# Fitting a minibinder to thioredoxin

How does a small protein grip a surface where greasy aromatic rings sit beside charged side chains and exposed backbone? It has to cover the rings without stranding polar groups away from water. That is the problem at this site on a thioredoxin from Clostridia.

The target sequence: MAIITVTEQNYEAIVLKAERPVLVDFWAPWCGYCRRIAPALEKVAEQREGDLVVAKINADEEPELLRKNGVELLPTLKLFRNGESKGQIVAPGTKAEIDAFIQESLGG

The starting 94-residue minibinder: NKLKKYSREELLELIEEKYEENYDLFEALYDEYRKEYDGEEALEFALNVLFQIIFREIYFKYIKNADKESRKVFLELIDEFVEEEVEREFLRRQ

All structures and binding effects here are computed, not measured, and may be mistaken.

The binder's second and third helices face the target's W30, Y33, R35 and R36 and nearby loops. Each trial makes one or two swaps in the parent, the best design so far.

## F55L

Can leucine replace F55, on helix 2, which rests against the target's W30? The swap is predicted to destabilize the complex. L55 only grazes target W30 and G32, probably lacking the ring's reach.

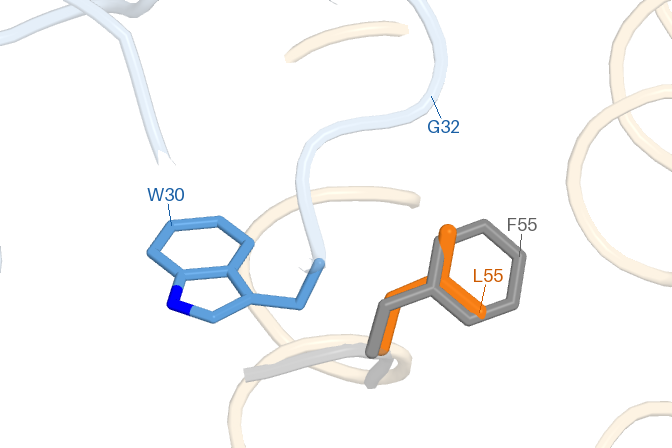
F55L beside target W30 and G32, with the old side chain gray, the new one orange and target residues blue. The close-ups each come from a single predicted structure, whose polar contacts are dashed; the text follows the consensus of the predictions, so the two can differ.

## V86E

V86, on helix 3, hardly reaches the target's Y33, so what does glutamate do there? Predicted binding is essentially unchanged, and the parent stays. E86 lies against Y33, hydrogen-bonds to it and forms a salt bridge with target R36. The binder's E44 loses its bonds to those same residues, so the gain and loss may cancel.

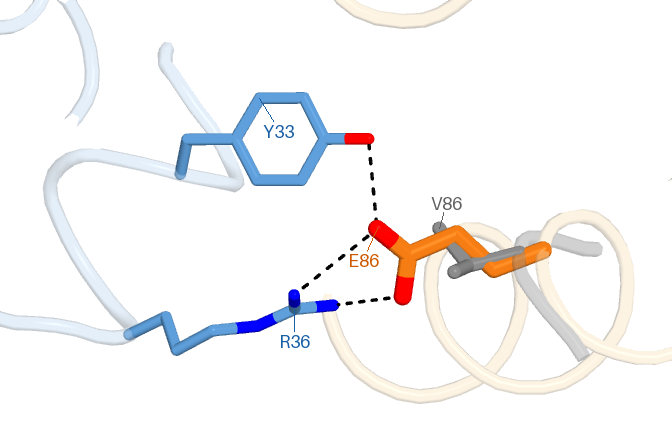
V86E with target Y33 and R36.

## N48I and Q52M

On helix 2, N48 touches target Y33, Q52 touches target W30 and L73, and both hydrogen-bond to the target's L74 backbone. What if both become hydrophobic? Predicted binding falls sharply, with no reliable bound structure. Neither new side chain can replace those hydrogen bonds, a plausible cause.

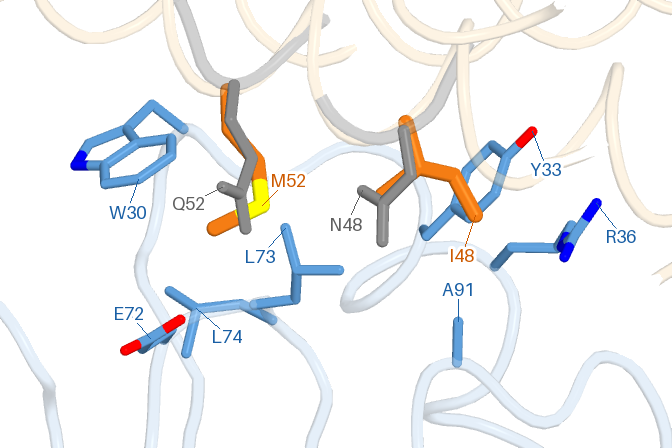
N48I and Q52M overlaid on the parent's pose, near target W30, Y33, L73 and L74.

## E44M and Y59V

Also on helix 2, E44 bonds with target Y33 and R36, while Y59 covers target P29 and W30. How do methionine and valine fare? The pair is expected to reduce affinity greatly, and the binder's placement becomes uncertain. Losing either the charge or the ring could be responsible.

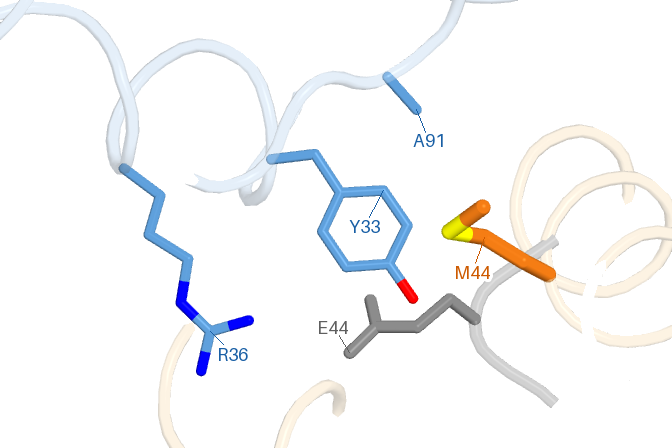
E44M with target Y33, R36 and A91.

## E44D and D79E

E44 forms a salt bridge with target R36, and D79, on helix 3, with target R35. Can the two acids trade lengths? This variant is predicted to bind far worse and has no dependable pose. Both charges survive, which suggests that geometry matters.

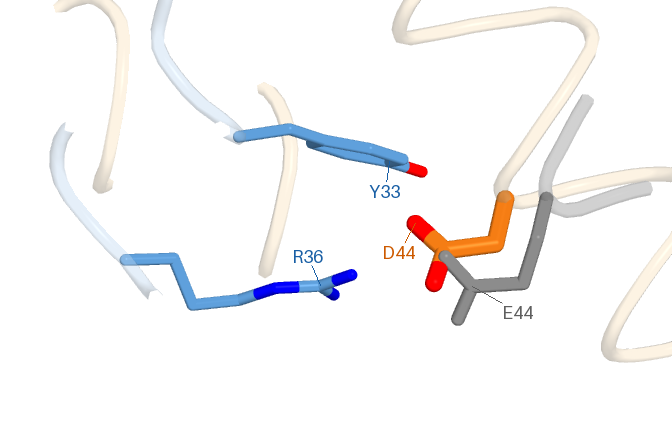
E44D overlaid on the parent's pose, with target Y33 and R36.

## F45L and R56M

On helix 2, F45 skims target V90 and A91, and R56 leans on target W30. What do leucine and methionine bring? Together they are predicted to destabilize the complex strongly. M56 still meets W30, but L45 has no stable contact. Binder Y59 leaves target P29, while Q52 gains a hydrogen bond to the target's E72 backbone. These modest shifts don't explain so large a loss.

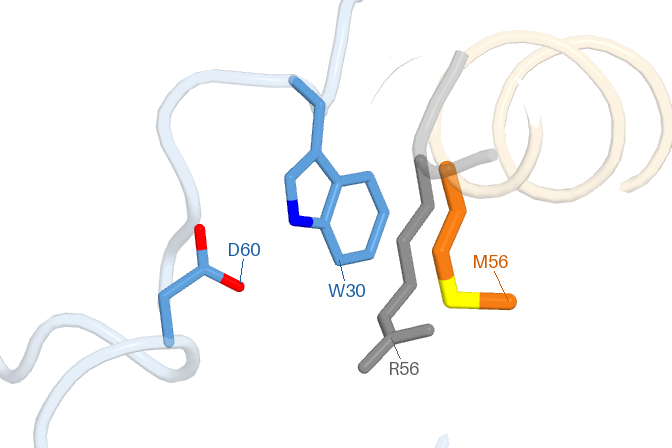
R56M with target W30 and D60.

## D79E

What happens when D79, the partner of target R35, is lengthened on its own? Predicted binding is greatly reduced. E79 merely brushes target R35 and R36, and the salt bridge is gone. New contacts elsewhere, with target G32, R35 and E72, don't compensate. One extra methylene seems to put the carboxylate out of position.

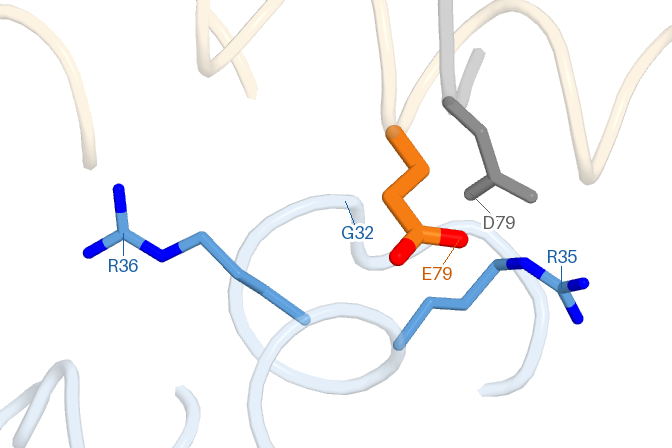
D79E with target G32, R35 and R36.

## L75F

The binder's L75, on helix 3, sits against target R35. How does phenylalanine compare? It is expected to enhance affinity, and this design becomes the parent. F75 keeps the R35 contact and also reaches target P29. A broad ring likely suits the hydrocarbon surfaces of both proline and the arginine stalk.

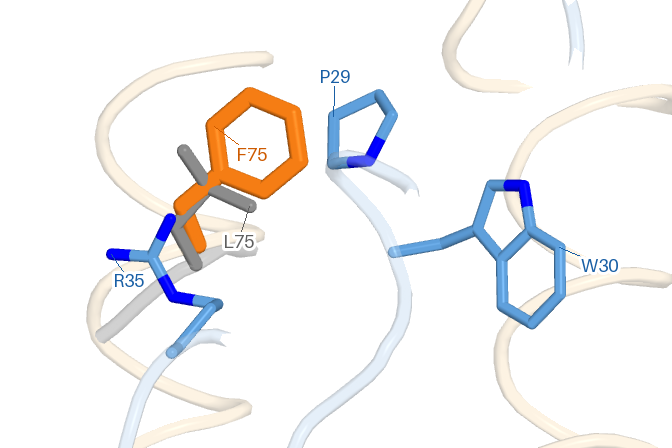
L75F with target P29, W30 and R35.

## E44K and F55R

E44 pairs with target R36, and F55 lies against target W30. What if both turn positive? The variant is predicted to bind much worse, with no clear docking arrangement. Lysine may repel R36, and arginine may bring charge into a greasy contact.

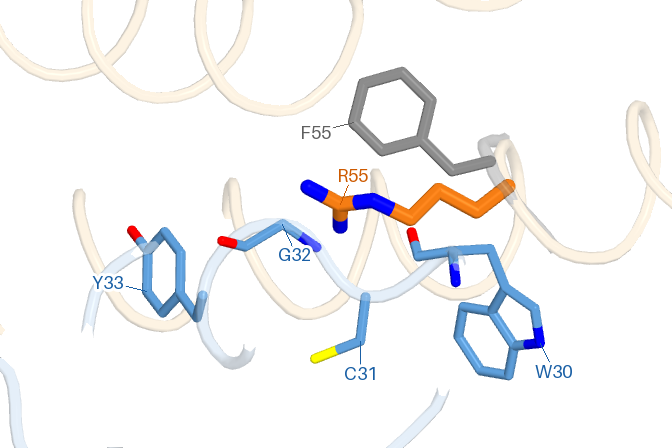
F55R overlaid on the parent's pose, near target W30, G32 and Y33.

## N48I

In this parent, N48 touches target Y33 and L73 and hydrogen-bonds to the L74 backbone. Can isoleucine take its place? Predicted binding is reduced. I48 keeps both neighbors and adds target A91, but cannot make the hydrogen bond, and binder E44 loses its backbone hydrogen bond with Y33. Despite further contacts with target V90 and E72, the lost bonds apparently count for more.

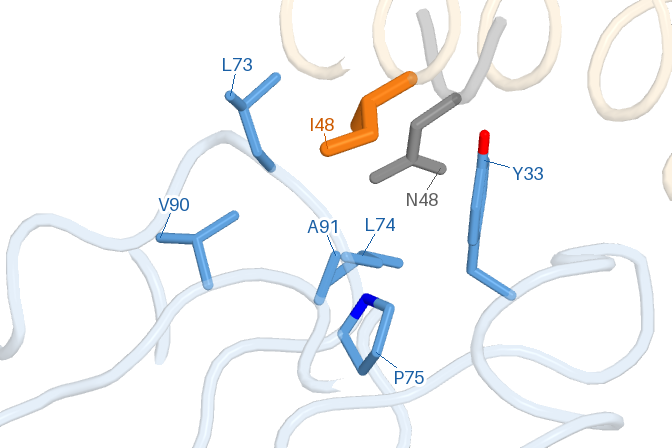
N48I with target Y33, L73, L74 and A91.

## Q52F

Q52 nestles among target W30, L73 and L74, bonding to the backbone of L74. Is this a place for phenylalanine? The swap is predicted to destabilize the complex severely, leaving no trustworthy pose. The rigid ring may be too bulky, and it offers the backbone no polar partner.

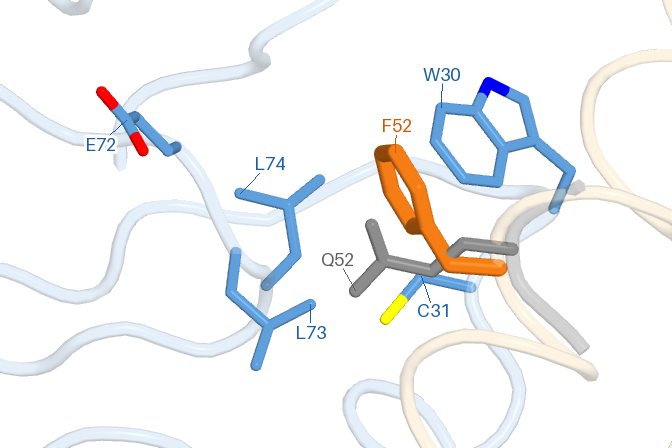
Q52F overlaid on the parent's pose, near target W30, L73 and L74.

## Q52S and V86E

What if that same Q52 shrinks to serine while V86, at the edge of target Y33, becomes glutamate? Predicted binding is improved, and both swaps join F75 in the parent.

S52 touches only target W30, giving up the L74 hydrogen bond. E86 again takes over from binder E44, bonding to target Y33 and R36. V86E alone made no clear difference in an earlier parent, and Q52S is untested alone, so the benefit could come from serine or from the combination.

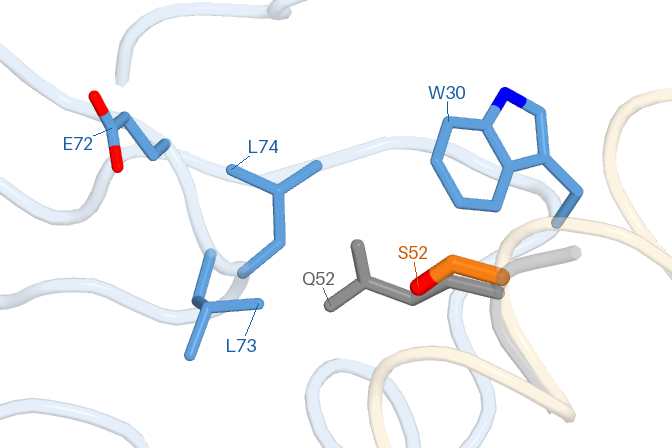
Q52S with target W30, E72, L73 and L74.

## F55A and D79Q

F55 covers target W30, and D79 pairs with target R35. Will alanine and glutamine serve? They are expected to reduce affinity steeply, and the binder cannot be placed with confidence. Removing the ring and neutralizing the acid could each contribute.

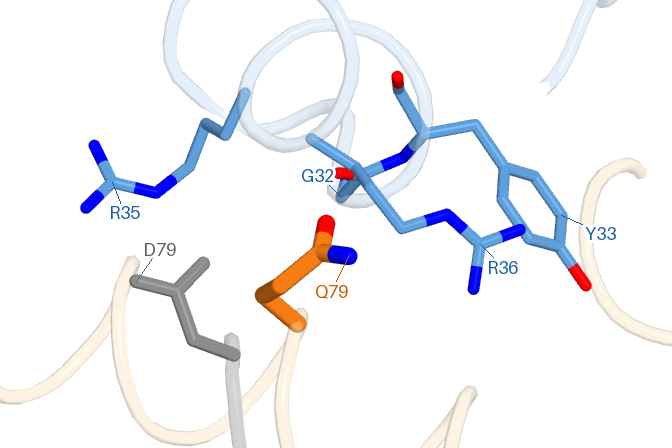
D79Q overlaid on the parent's pose, near target R35 and R36.

## V49M and F60L

On helix 2, V49 just reaches target L73, and F60 rests on the target's D60. What comes of enlarging one and trimming the other? The design is predicted to bind worse. M49 settles against L73, and binder F45 and N48 gain contacts, but L60 almost loses D60. The missing ring may outweigh the added packing.

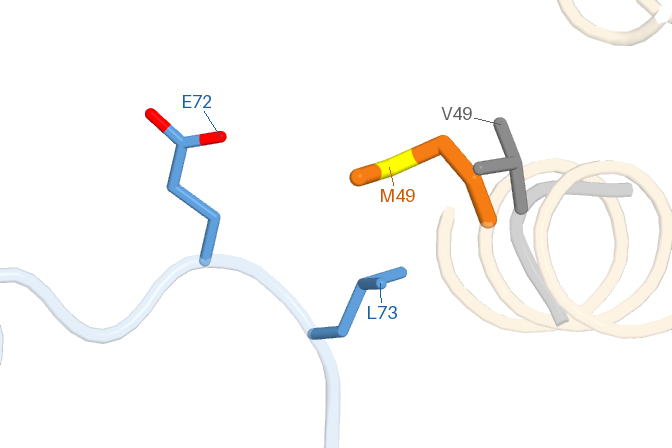
V49M with target E72 and L73.

## Y59I

Can isoleucine stand in for Y59, which spans target P29 and W30? Predicted binding drops heavily, and no convincing pose emerges. A short, branched side chain probably cannot supply tyrosine's flat face, which would also fit the earlier pair containing Y59V.

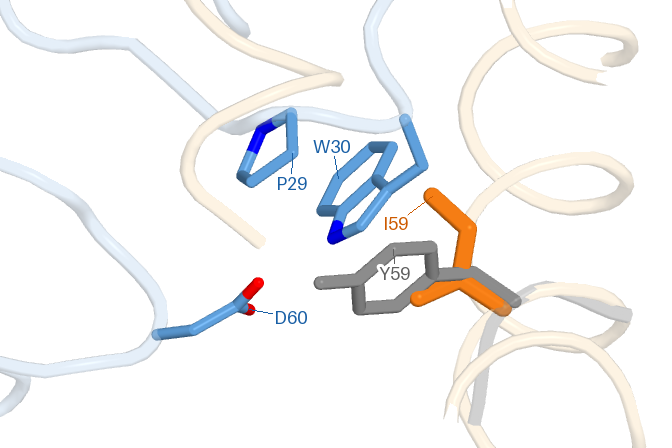
Y59I overlaid on the parent's pose, with target P29, W30 and D60.

## S52D and F60M

S52 touches target W30, and F60 touches target D60. What changes with aspartate and methionine? The pair is predicted to destabilize the complex greatly. Both contacts persist, but binder N48 and F51 leave target Y33, and N48 loses its bond to target L74. A charge at position 52 may unsettle its neighbors, though F60M could share the blame.

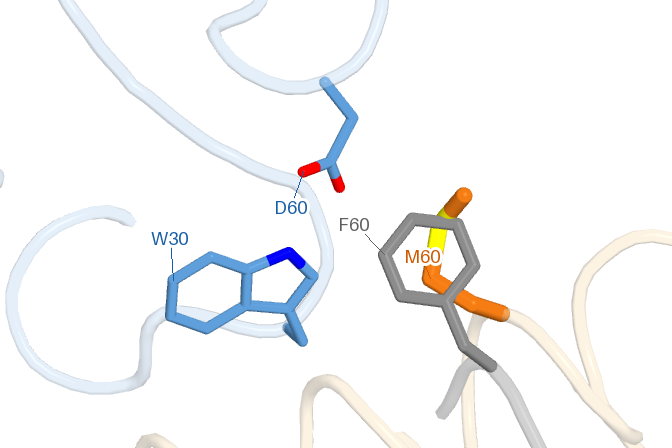
F60M with target W30 and D60.

## E44D and E86P

E44 now only brushes target Y33, while E86 bonds to Y33 and R36. How do aspartate and proline do? They are expected to reduce affinity. Neither holds a steady target contact, and binder F75 slips off target P29. Losing E86's bonds is a likely cause, and proline may also distort helix 3.

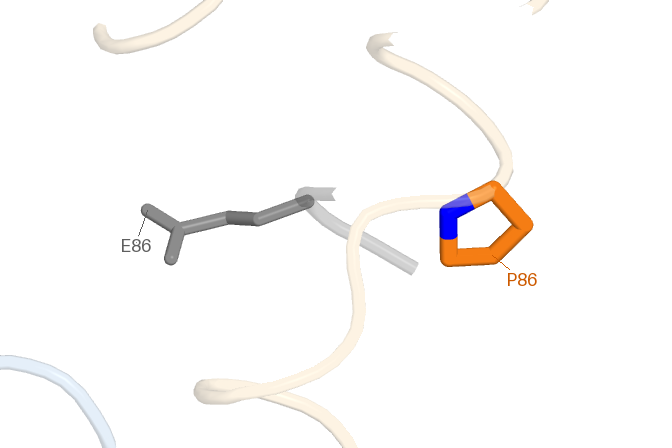
E86P with the parent overlaid on the new pose and no target residue close enough to draw.

## R56I and D79R

R56 lies along target W30, and D79 faces target R35. What do isoleucine and arginine do here? The variant is predicted to bind far worse, with its pose unresolved. Position 79 now sets like charges together, a likely penalty that can't be separated from the effect of R56I.

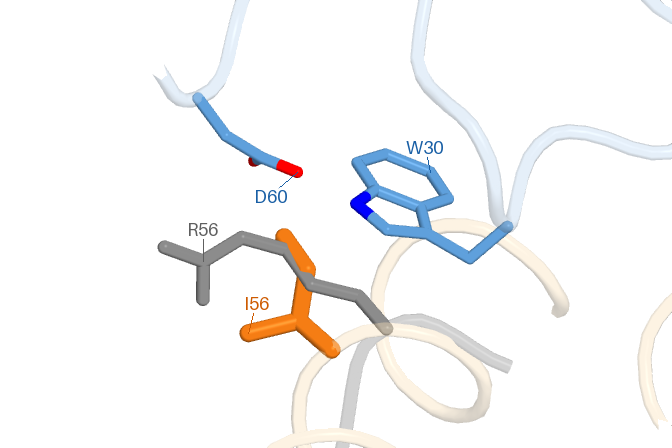
R56I overlaid on the parent's pose, with target W30 and D60.

## I78Y

I78 meets target W30 from helix 3. Does tyrosine suit that spot? Predicted binding is much reduced, without a credible bound arrangement. The larger, more polar side chain may crowd a space that isoleucine already fills.

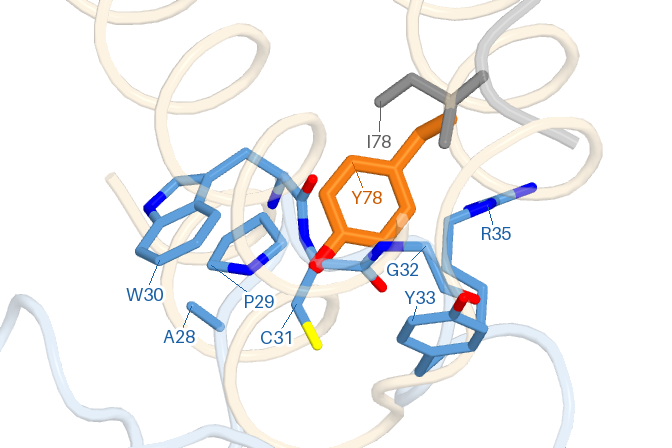
I78Y overlaid on the parent's pose, near target P29, W30 and G32.

## What this target wants

The best design overall carries Q52S, L75F and V86E, has a confidently modelled interface, and is predicted to bind better than the start.

Its sequence: NKLKKYSREELLELIEEKYEENYDLFEALYDEYRKEYDGEEALEFALNVLFSIIFREIYFKYIKNADKESRKVFFELIDEFVEEEEEREFLRRQ

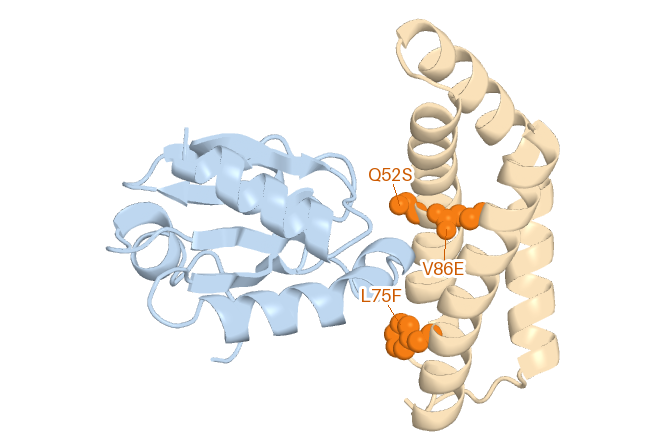
The final complex, with the target pale blue, the binder pale orange and side chains that differ from the start as orange spheres.

The predictions favor surrounding the target's W30 with binder F55, R56, Y59 and I78, plus a small, neutral S52 in the company of E86. Aromatic rings are preferred at binder positions 55, 59 and 75, the last two reaching target P29, and possibly at 60. Binder N48, F51 and V82 flank target Y33, with N48's amide also satisfying the target's L74 backbone.

They also favor an acid for each target arginine: aspartate specifically at binder position 79 for R35, and glutamate at 86 or 44 for R36. The changes to avoid, by these predictions, are trimming the rings around W30, putting bulky aromatics at 52 or 78, trading N48's hydrogen bond for grease, and altering the length or charge of D79.